Target, ribonuclease VapC from Betaproteobacteria: MFRATSSPAHQRLRLALRRREPVFMVEVVYQELLQGARDAAHFIRLQTELDALPVWNAADSLELHRQAAMLYARCRWLGLTVRSPHDCVIAASAVESGLPLLHDDRDFVALAAAEPRLTFVT

Starting design, a 75-residue minibinder: MSERVKEQLIKYYLKVFGGDGNEEIAKKYVDRPEEGNFLIVVKFKSKDSKFLKSLLKLAREEVKELKKKLKKLKQ

Predicted starting complex, target first:
């Protein structure tokens, strides 16, 4: 049985970097990756390395979070499950920036039903 | 490209280029036509250390390339 050594999302990321397409992180993803550090020394190394990537943030963080909250609420009204509030912040960030989202989490496909402006990397 | 995305790219290029004195170069670099799609927002649920290592390696290589381009632009 053959298994892919990397996910389609991982392969697409490698393609983006080979093509020199800038790859942004949003702030909550930066936080999520740092939270995975094993110890203080690893945290510092990881922080230094992640700082090599551009980070997008909204000029008005409160308004971004209002949009994330609205998206979360719309999902609930439609009967869709949102497992992480961070996903709504990430989706709102992708919408506000106009940047397509690269992900390997099927929860974002469900979010697109509640937010048609959310686009994905192909 | 939205104005906010341009601002964030200029900020990033300034950081890579070493700060003050390079703002005009960073702005010109953002406005230059380049092949390919620009600007991908990233979210992964996977905590696979191989993926993270690949991401960081590719980011480091991009920083090296940007520094080479800065050197050429200052000639």

The binder's first helix lies against target Phe24, Pro54 and Trp56. A long binder loop pairs with the target backbone around Phe24 and Leu102, while the binder's third helix covers target Leu13, Leu17 and Leu53.

All structures, gains, losses and ties described here are computed estimates, not measurements. Each mutant is made by editing the parent, the best binder so far, and is compared with it.

## Mutant 1: p.Ile40Leu + p.Leu56Met

In the binder loop, Ile40 packs against target Val23, Leu102 and Val121; in the third helix, Leu56 meets target Glu49 and Leu50. The double mutant scores level with the parent and is not kept. Leu40 loses the contact with target Leu102 and Met56 keeps both partners, so similar hydrophobic side chains appear to be tolerated.

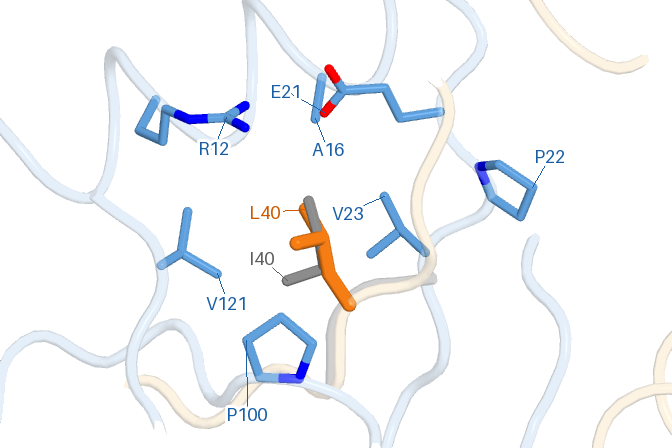
The p.Ile40Leu edit, with the old side chain in gray, the new one in orange, and target residues including Pro22, Val23 and Val121 in blue. Each close-up shows one of several predicted models, with close polar atoms joined by dashes; the text counts only contacts that most of the models share.

## Mutant 2: p.Arg60Val

Arg60, in the binder's third helix, forms a salt bridge with target Glu49. Predicted affinity is essentially unchanged with valine, and the parent stays. Val60 still touches the glutamate, suggesting that the charge pair adds little.

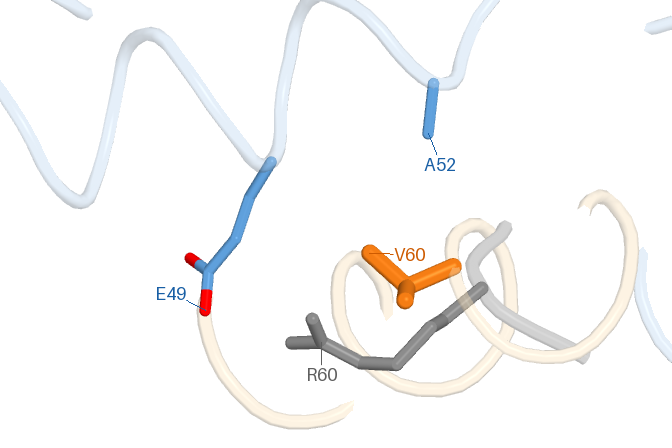
The p.Arg60Val edit beside target Glu49 and Ala52.

## Mutant 3: p.Val42Ser

Binder loop residue Val42 touches target Val23 and shares a backbone hydrogen bond with target Phe24. Serine scores above the parent and is carried forward. Ser42 pairs instead with the backbone of target Leu102 and contacts His103 and Phe108, while binder Leu39 picks up a backbone bond to target Phe24. The loop seems to slip into a better-fitting register.

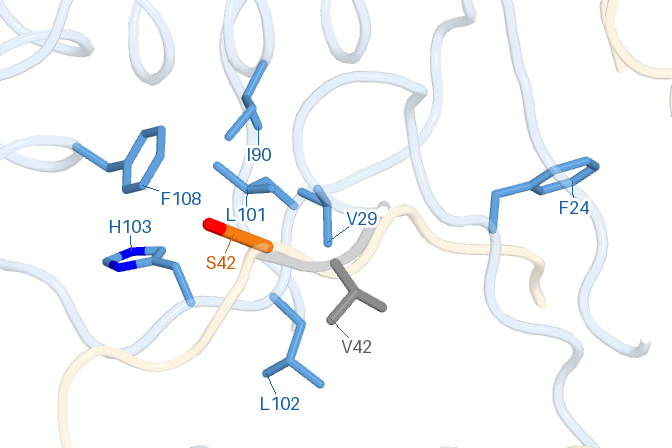
The p.Val42Ser edit among target Phe24, Leu102, His103 and Phe108.

## Mutant 4: p.Gln8Phe

In the first helix, Gln8 rests on target Trp56 and hydrogen-bonds to both backbone and side chain of target Asn57. The mutant scores below the parent. Phe8 retains the tryptophan contact, but its ring cannot make those bonds, which probably explains the drop.

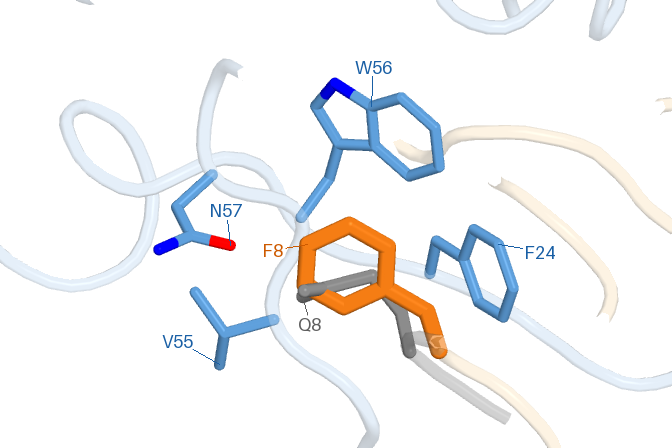
The p.Gln8Phe edit near target Trp56 and Asn57.

## Mutant 5: p.Tyr12Met

Tyr12, also in the first helix, lies on target Leu53 and Pro54 and hydrogen-bonds to the backbone of target Ala52. With methionine, predicted affinity is much lower. Met12 touches all three residues but makes no hydrogen bond. Either the missing hydroxyl or the missing ring could be responsible.

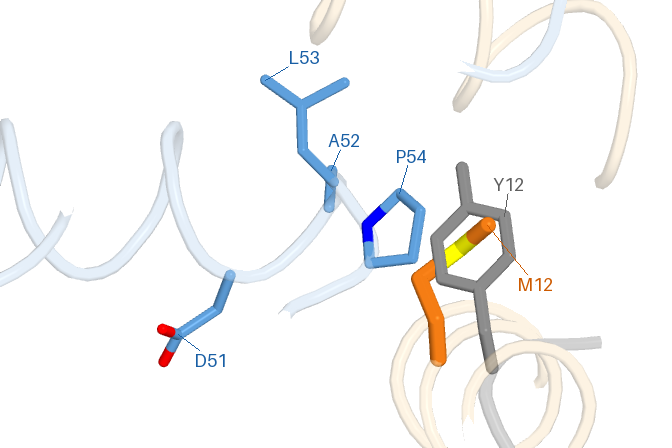
The p.Tyr12Met edit with target Ala52, Leu53 and Pro54.

## Mutant 6: p.Tyr12Arg

Arginine now replaces the same tyrosine over target Ala52, Leu53 and Pro54. This mutant scores far below the parent. Arg12 contacts all three and preserves the hydrogen bond to the alanine's backbone. Taken with the methionine result, this points to the flat, rigid aromatic ring as the feature that matters.

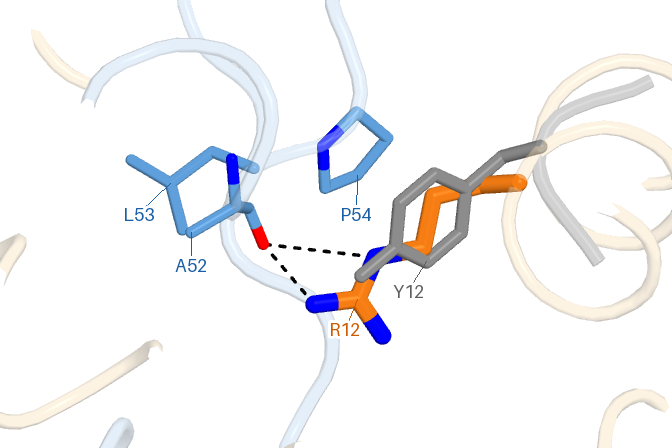
The p.Tyr12Arg edit with target Ala52, Leu53 and Pro54.

## Mutant 7: p.Val5Gly

Val5 of the first helix sits against target Phe24, Ser97 and Leu99. Predicted affinity is lower without its side chain. Gly5 only grazes target Phe24 and Trp56, so lost hydrophobic packing is a likely cause; glycine may also loosen the helix.

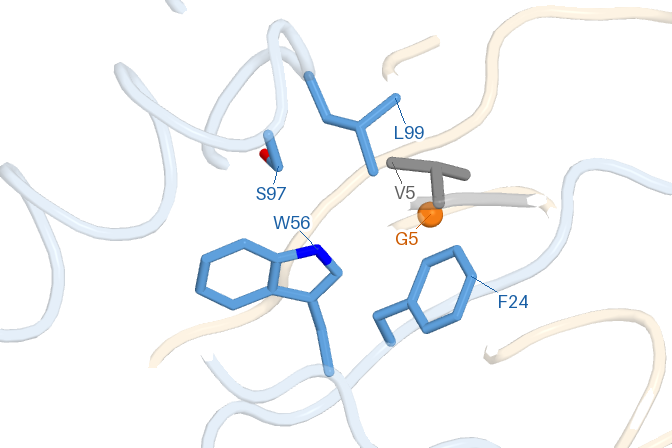
The p.Val5Gly edit facing target Phe24, Trp56, Ser97 and Leu99.

## Mutant 8: p.Val5Ile

The same valine, next to target Phe24, Ser97 and Leu99, grows by one carbon. Mutant and parent score about alike, and valine stays. Ile5 still reaches target Phe24 and Leu99, suggesting that valine already covers this patch adequately.

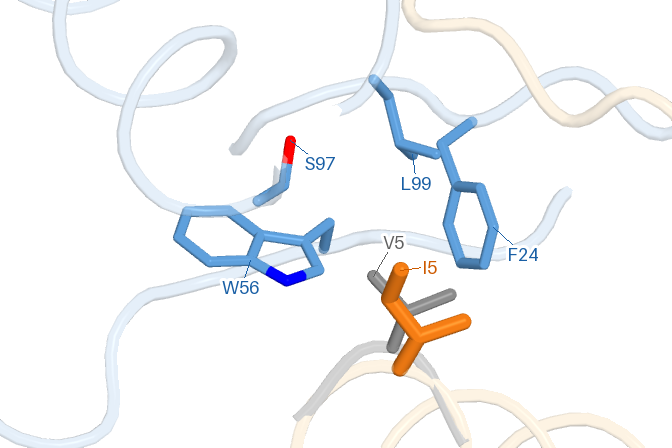
The p.Val5Ile edit facing target Phe24, Ser97 and Leu99.

## Mutant 9: p.Gly36Lys + p.Phe38Pro

In the binder loop, Gly36 brushes target Glu21, and Phe38 contacts target Pro22 and Leu99. The pair scores above the parent, and both edits are kept. Lys36 reaches target Pro22, while Pro38 holds the old contacts and adds target Phe24. Proline may stiffen the loop in a suitable shape, but the two contributions cannot be separated.

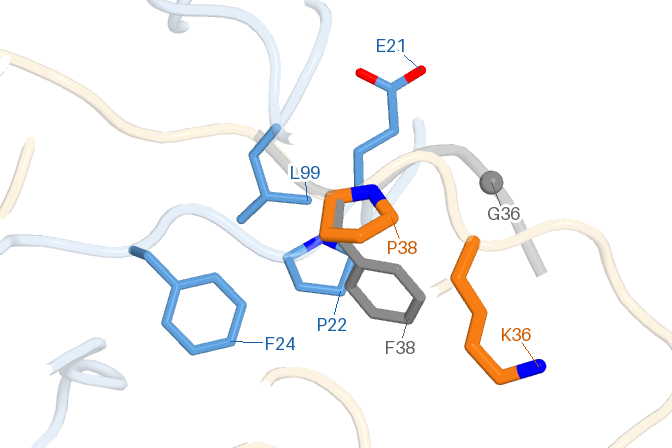
The p.Gly36Lys + p.Phe38Pro edits near target Glu21, Pro22, Phe24 and Leu99.

## Mutant 10: p.Lys36Glu + p.Ala59Ser

Binder Lys36 leans on target Pro22, and Ala59 in the third helix touches target Leu53. Predicted affinity holds steady, so neither edit is adopted. Glu36 makes only faint contact with the proline, and Ser59 stays against the leucine. Binder Tyr12 loses its hydrogen bond to target Ala52, consistent with its ring mattering more.

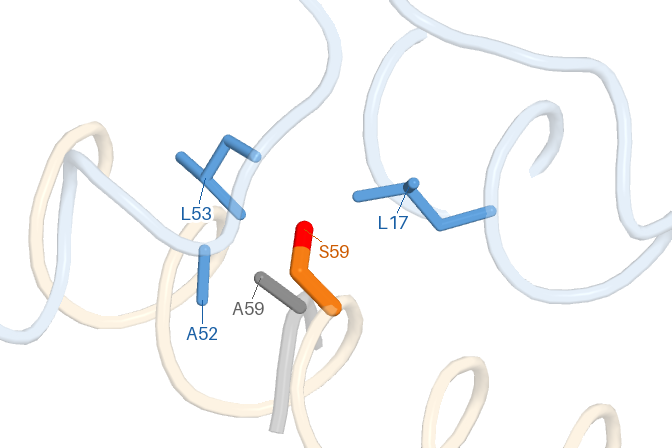
The p.Ala59Ser edit with target Leu17, Ala52 and Leu53.

## Mutant 11: p.Gln8Phe

This edit recurs in the current parent, where Gln8 still touches target Trp56 and bonds to Asn57. It scores far below the parent. Phe8 now packs against target Phe24, Trp56 and Asn57, but the wider contact apparently cannot replace glutamine's hydrogen bonding.

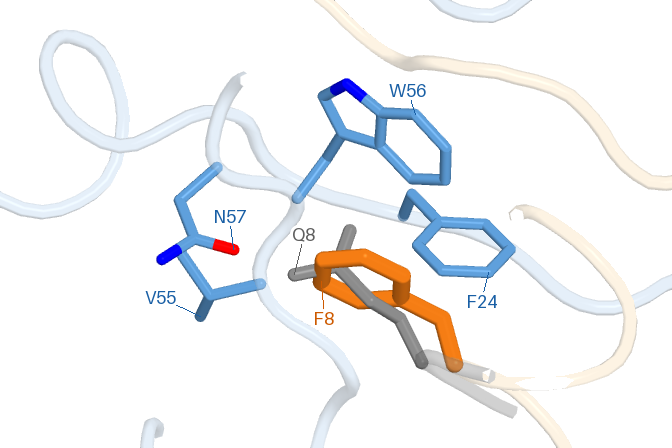
The p.Gln8Phe edit amid target Phe24, Trp56 and Asn57.

## Mutant 12: p.Leu56Tyr

Binder Leu56 lies along target Glu49 and Leu50. Tyrosine scores on a par with it, and leucine remains. Tyr56 trades target Leu50 for Leu46. As with the earlier methionine, the position seems to accept another large side chain without benefit.

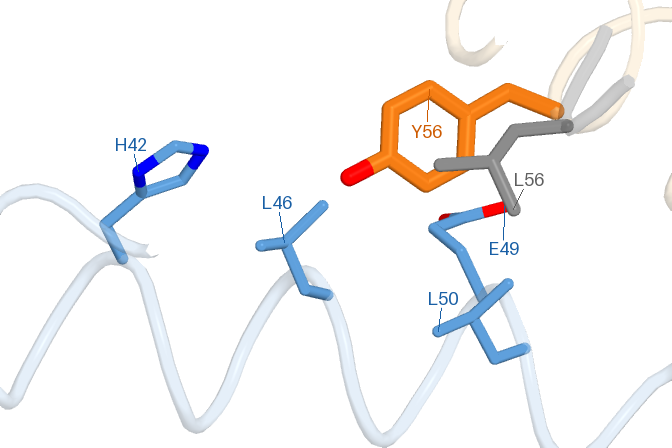
The p.Leu56Tyr edit along target Leu46, Glu49 and Leu50.

## Mutant 13: p.Leu9Ile

Leu9, in the first helix, nestles against target Pro22 and Phe24. Its isomer gives much lower predicted affinity. Ile9 has the same partners, so the contacts do not explain the loss. Branching closer to the backbone might disturb the fit or the helix.

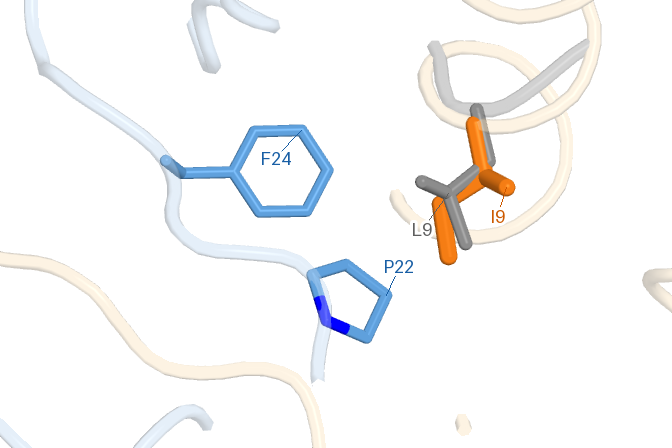
The p.Leu9Ile edit against target Pro22 and Phe24.

## Mutant 14: p.Leu66Trp

Leu66, late in the third helix, only just reaches target Arg20. The tryptophan mutant scores far below the parent. Trp66 makes no lasting contact with the target, leaving the size of the loss unexplained. Its bulk could upset the binder's own packing.

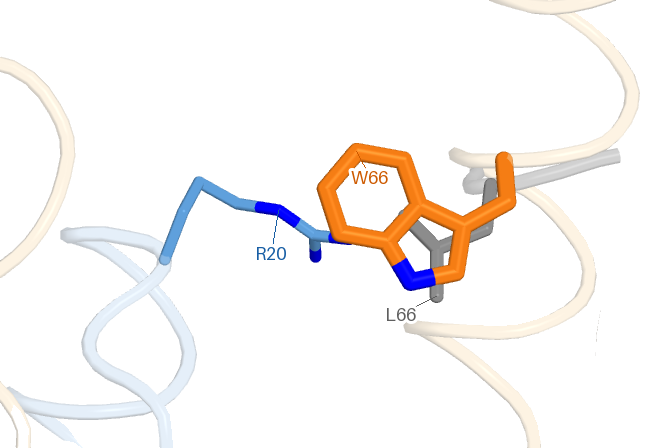
The p.Leu66Trp edit with target Arg20.

## Mutant 15: p.Leu55Lys

In the third helix, Leu55 packs with target Leu13 and Leu53. Predicted affinity is far lower with lysine. Lys55 contacts target Leu50 and Leu53 but leaves Leu13, and binder Phe51 and Leu52 both lose target Leu33. Placing a charge among these leucines probably disrupts the hydrophobic face.

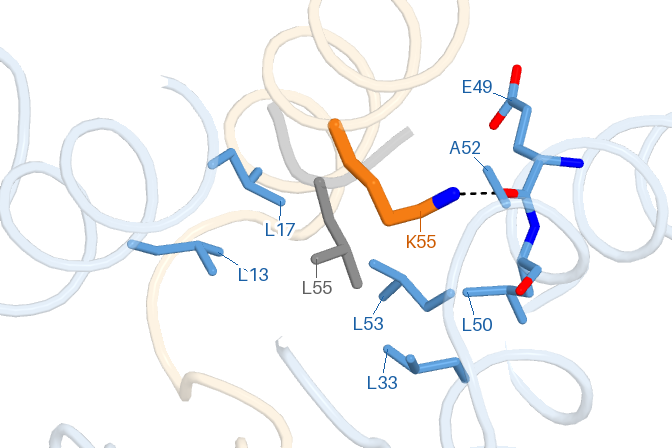
The p.Leu55Lys edit among target Leu13, Leu33, Leu50 and Leu53.

## Mutant 16: p.Arg4Leu + p.Gln8Glu

Binder Arg4 and Gln8 each touch target Trp56 and hydrogen-bond to the backbone and side chain of target Asn57. The combination scores below the parent. Leu4 keeps arginine's packing on target Trp56 and Ala59, and Glu8 still bonds to the asparagine's side chain, but neither bonds to its backbone. That loss may be the cause, though neither edit can be singled out.

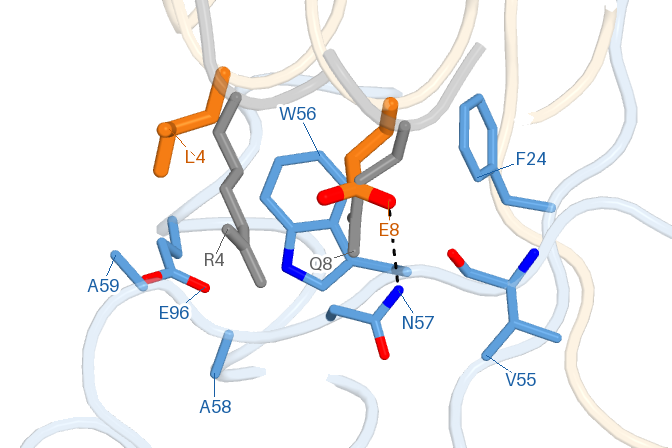
The p.Arg4Leu + p.Gln8Glu edits around target Trp56, Asn57 and Ala59.

## Mutant 17: p.Glu62Asn

Glu62, in the third helix, forms a salt bridge with target Arg20. Predicted affinity is higher with asparagine, and the edit is kept. Asn62 stays against the arginine and hydrogen-bonds to the backbone of target Leu17. Its amide can donate a hydrogen bond where a carboxylate cannot, a plausible source of the gain.

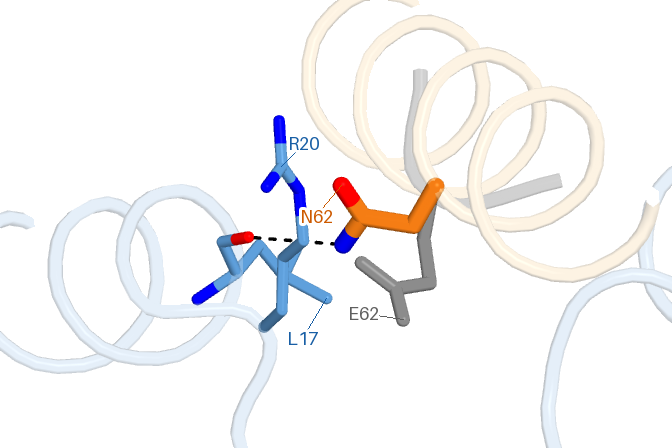
The p.Glu62Asn edit beside target Leu17 and Arg20.

## Final design

The best design carries p.Gly36Lys + p.Phe38Pro + p.Val42Ser + p.Glu62Asn. It scores far above the start, and its interface is predicted with confidence.

Final sequence: MSERVKEQLIKYYLKVFGGDGNEEIAKKYVDRPEEKNPLIVSKFKSKDSKFLKSLLKLARENVKELKKKLKKLKQ

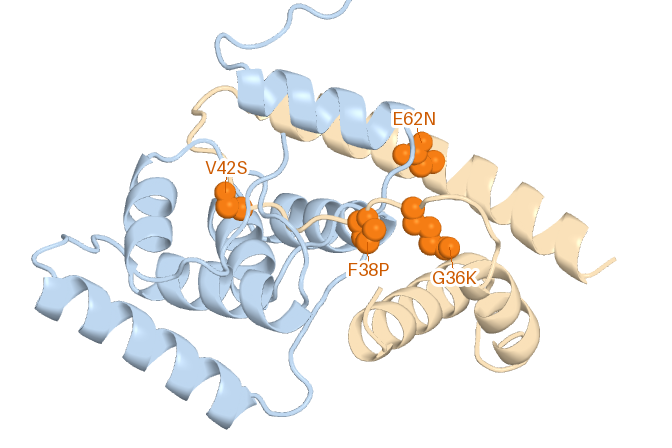
The final complex, with the target in pale blue, the binder in pale orange, and side chains that differ from the start as orange spheres.

## What this target wants

On the binder's first helix, the predictions favor valine or isoleucine at 5 and leucine at 9 against target Phe24, and tyrosine at 12 over target Leu53 and Pro54. They also favor hydrogen-bond donors facing the backbone of target Asn57: glutamine at 8 and, less certainly, arginine at 4.

In the loop, they favor backbone pairing with target Phe24 and Leu102, with serine at 42 and the combination of lysine at 36 and proline at 38. On the third helix, they favor leucine at 55 for the target's leucine patch and asparagine at 62 for the backbone of target Leu17. Binder positions 56 and 60 look more permissive.

The predictions argue against glycine at 5, phenylalanine at 8, isoleucine at 9, flexible nonaromatic side chains at 12, lysine at 55 and bulky tryptophan at 66.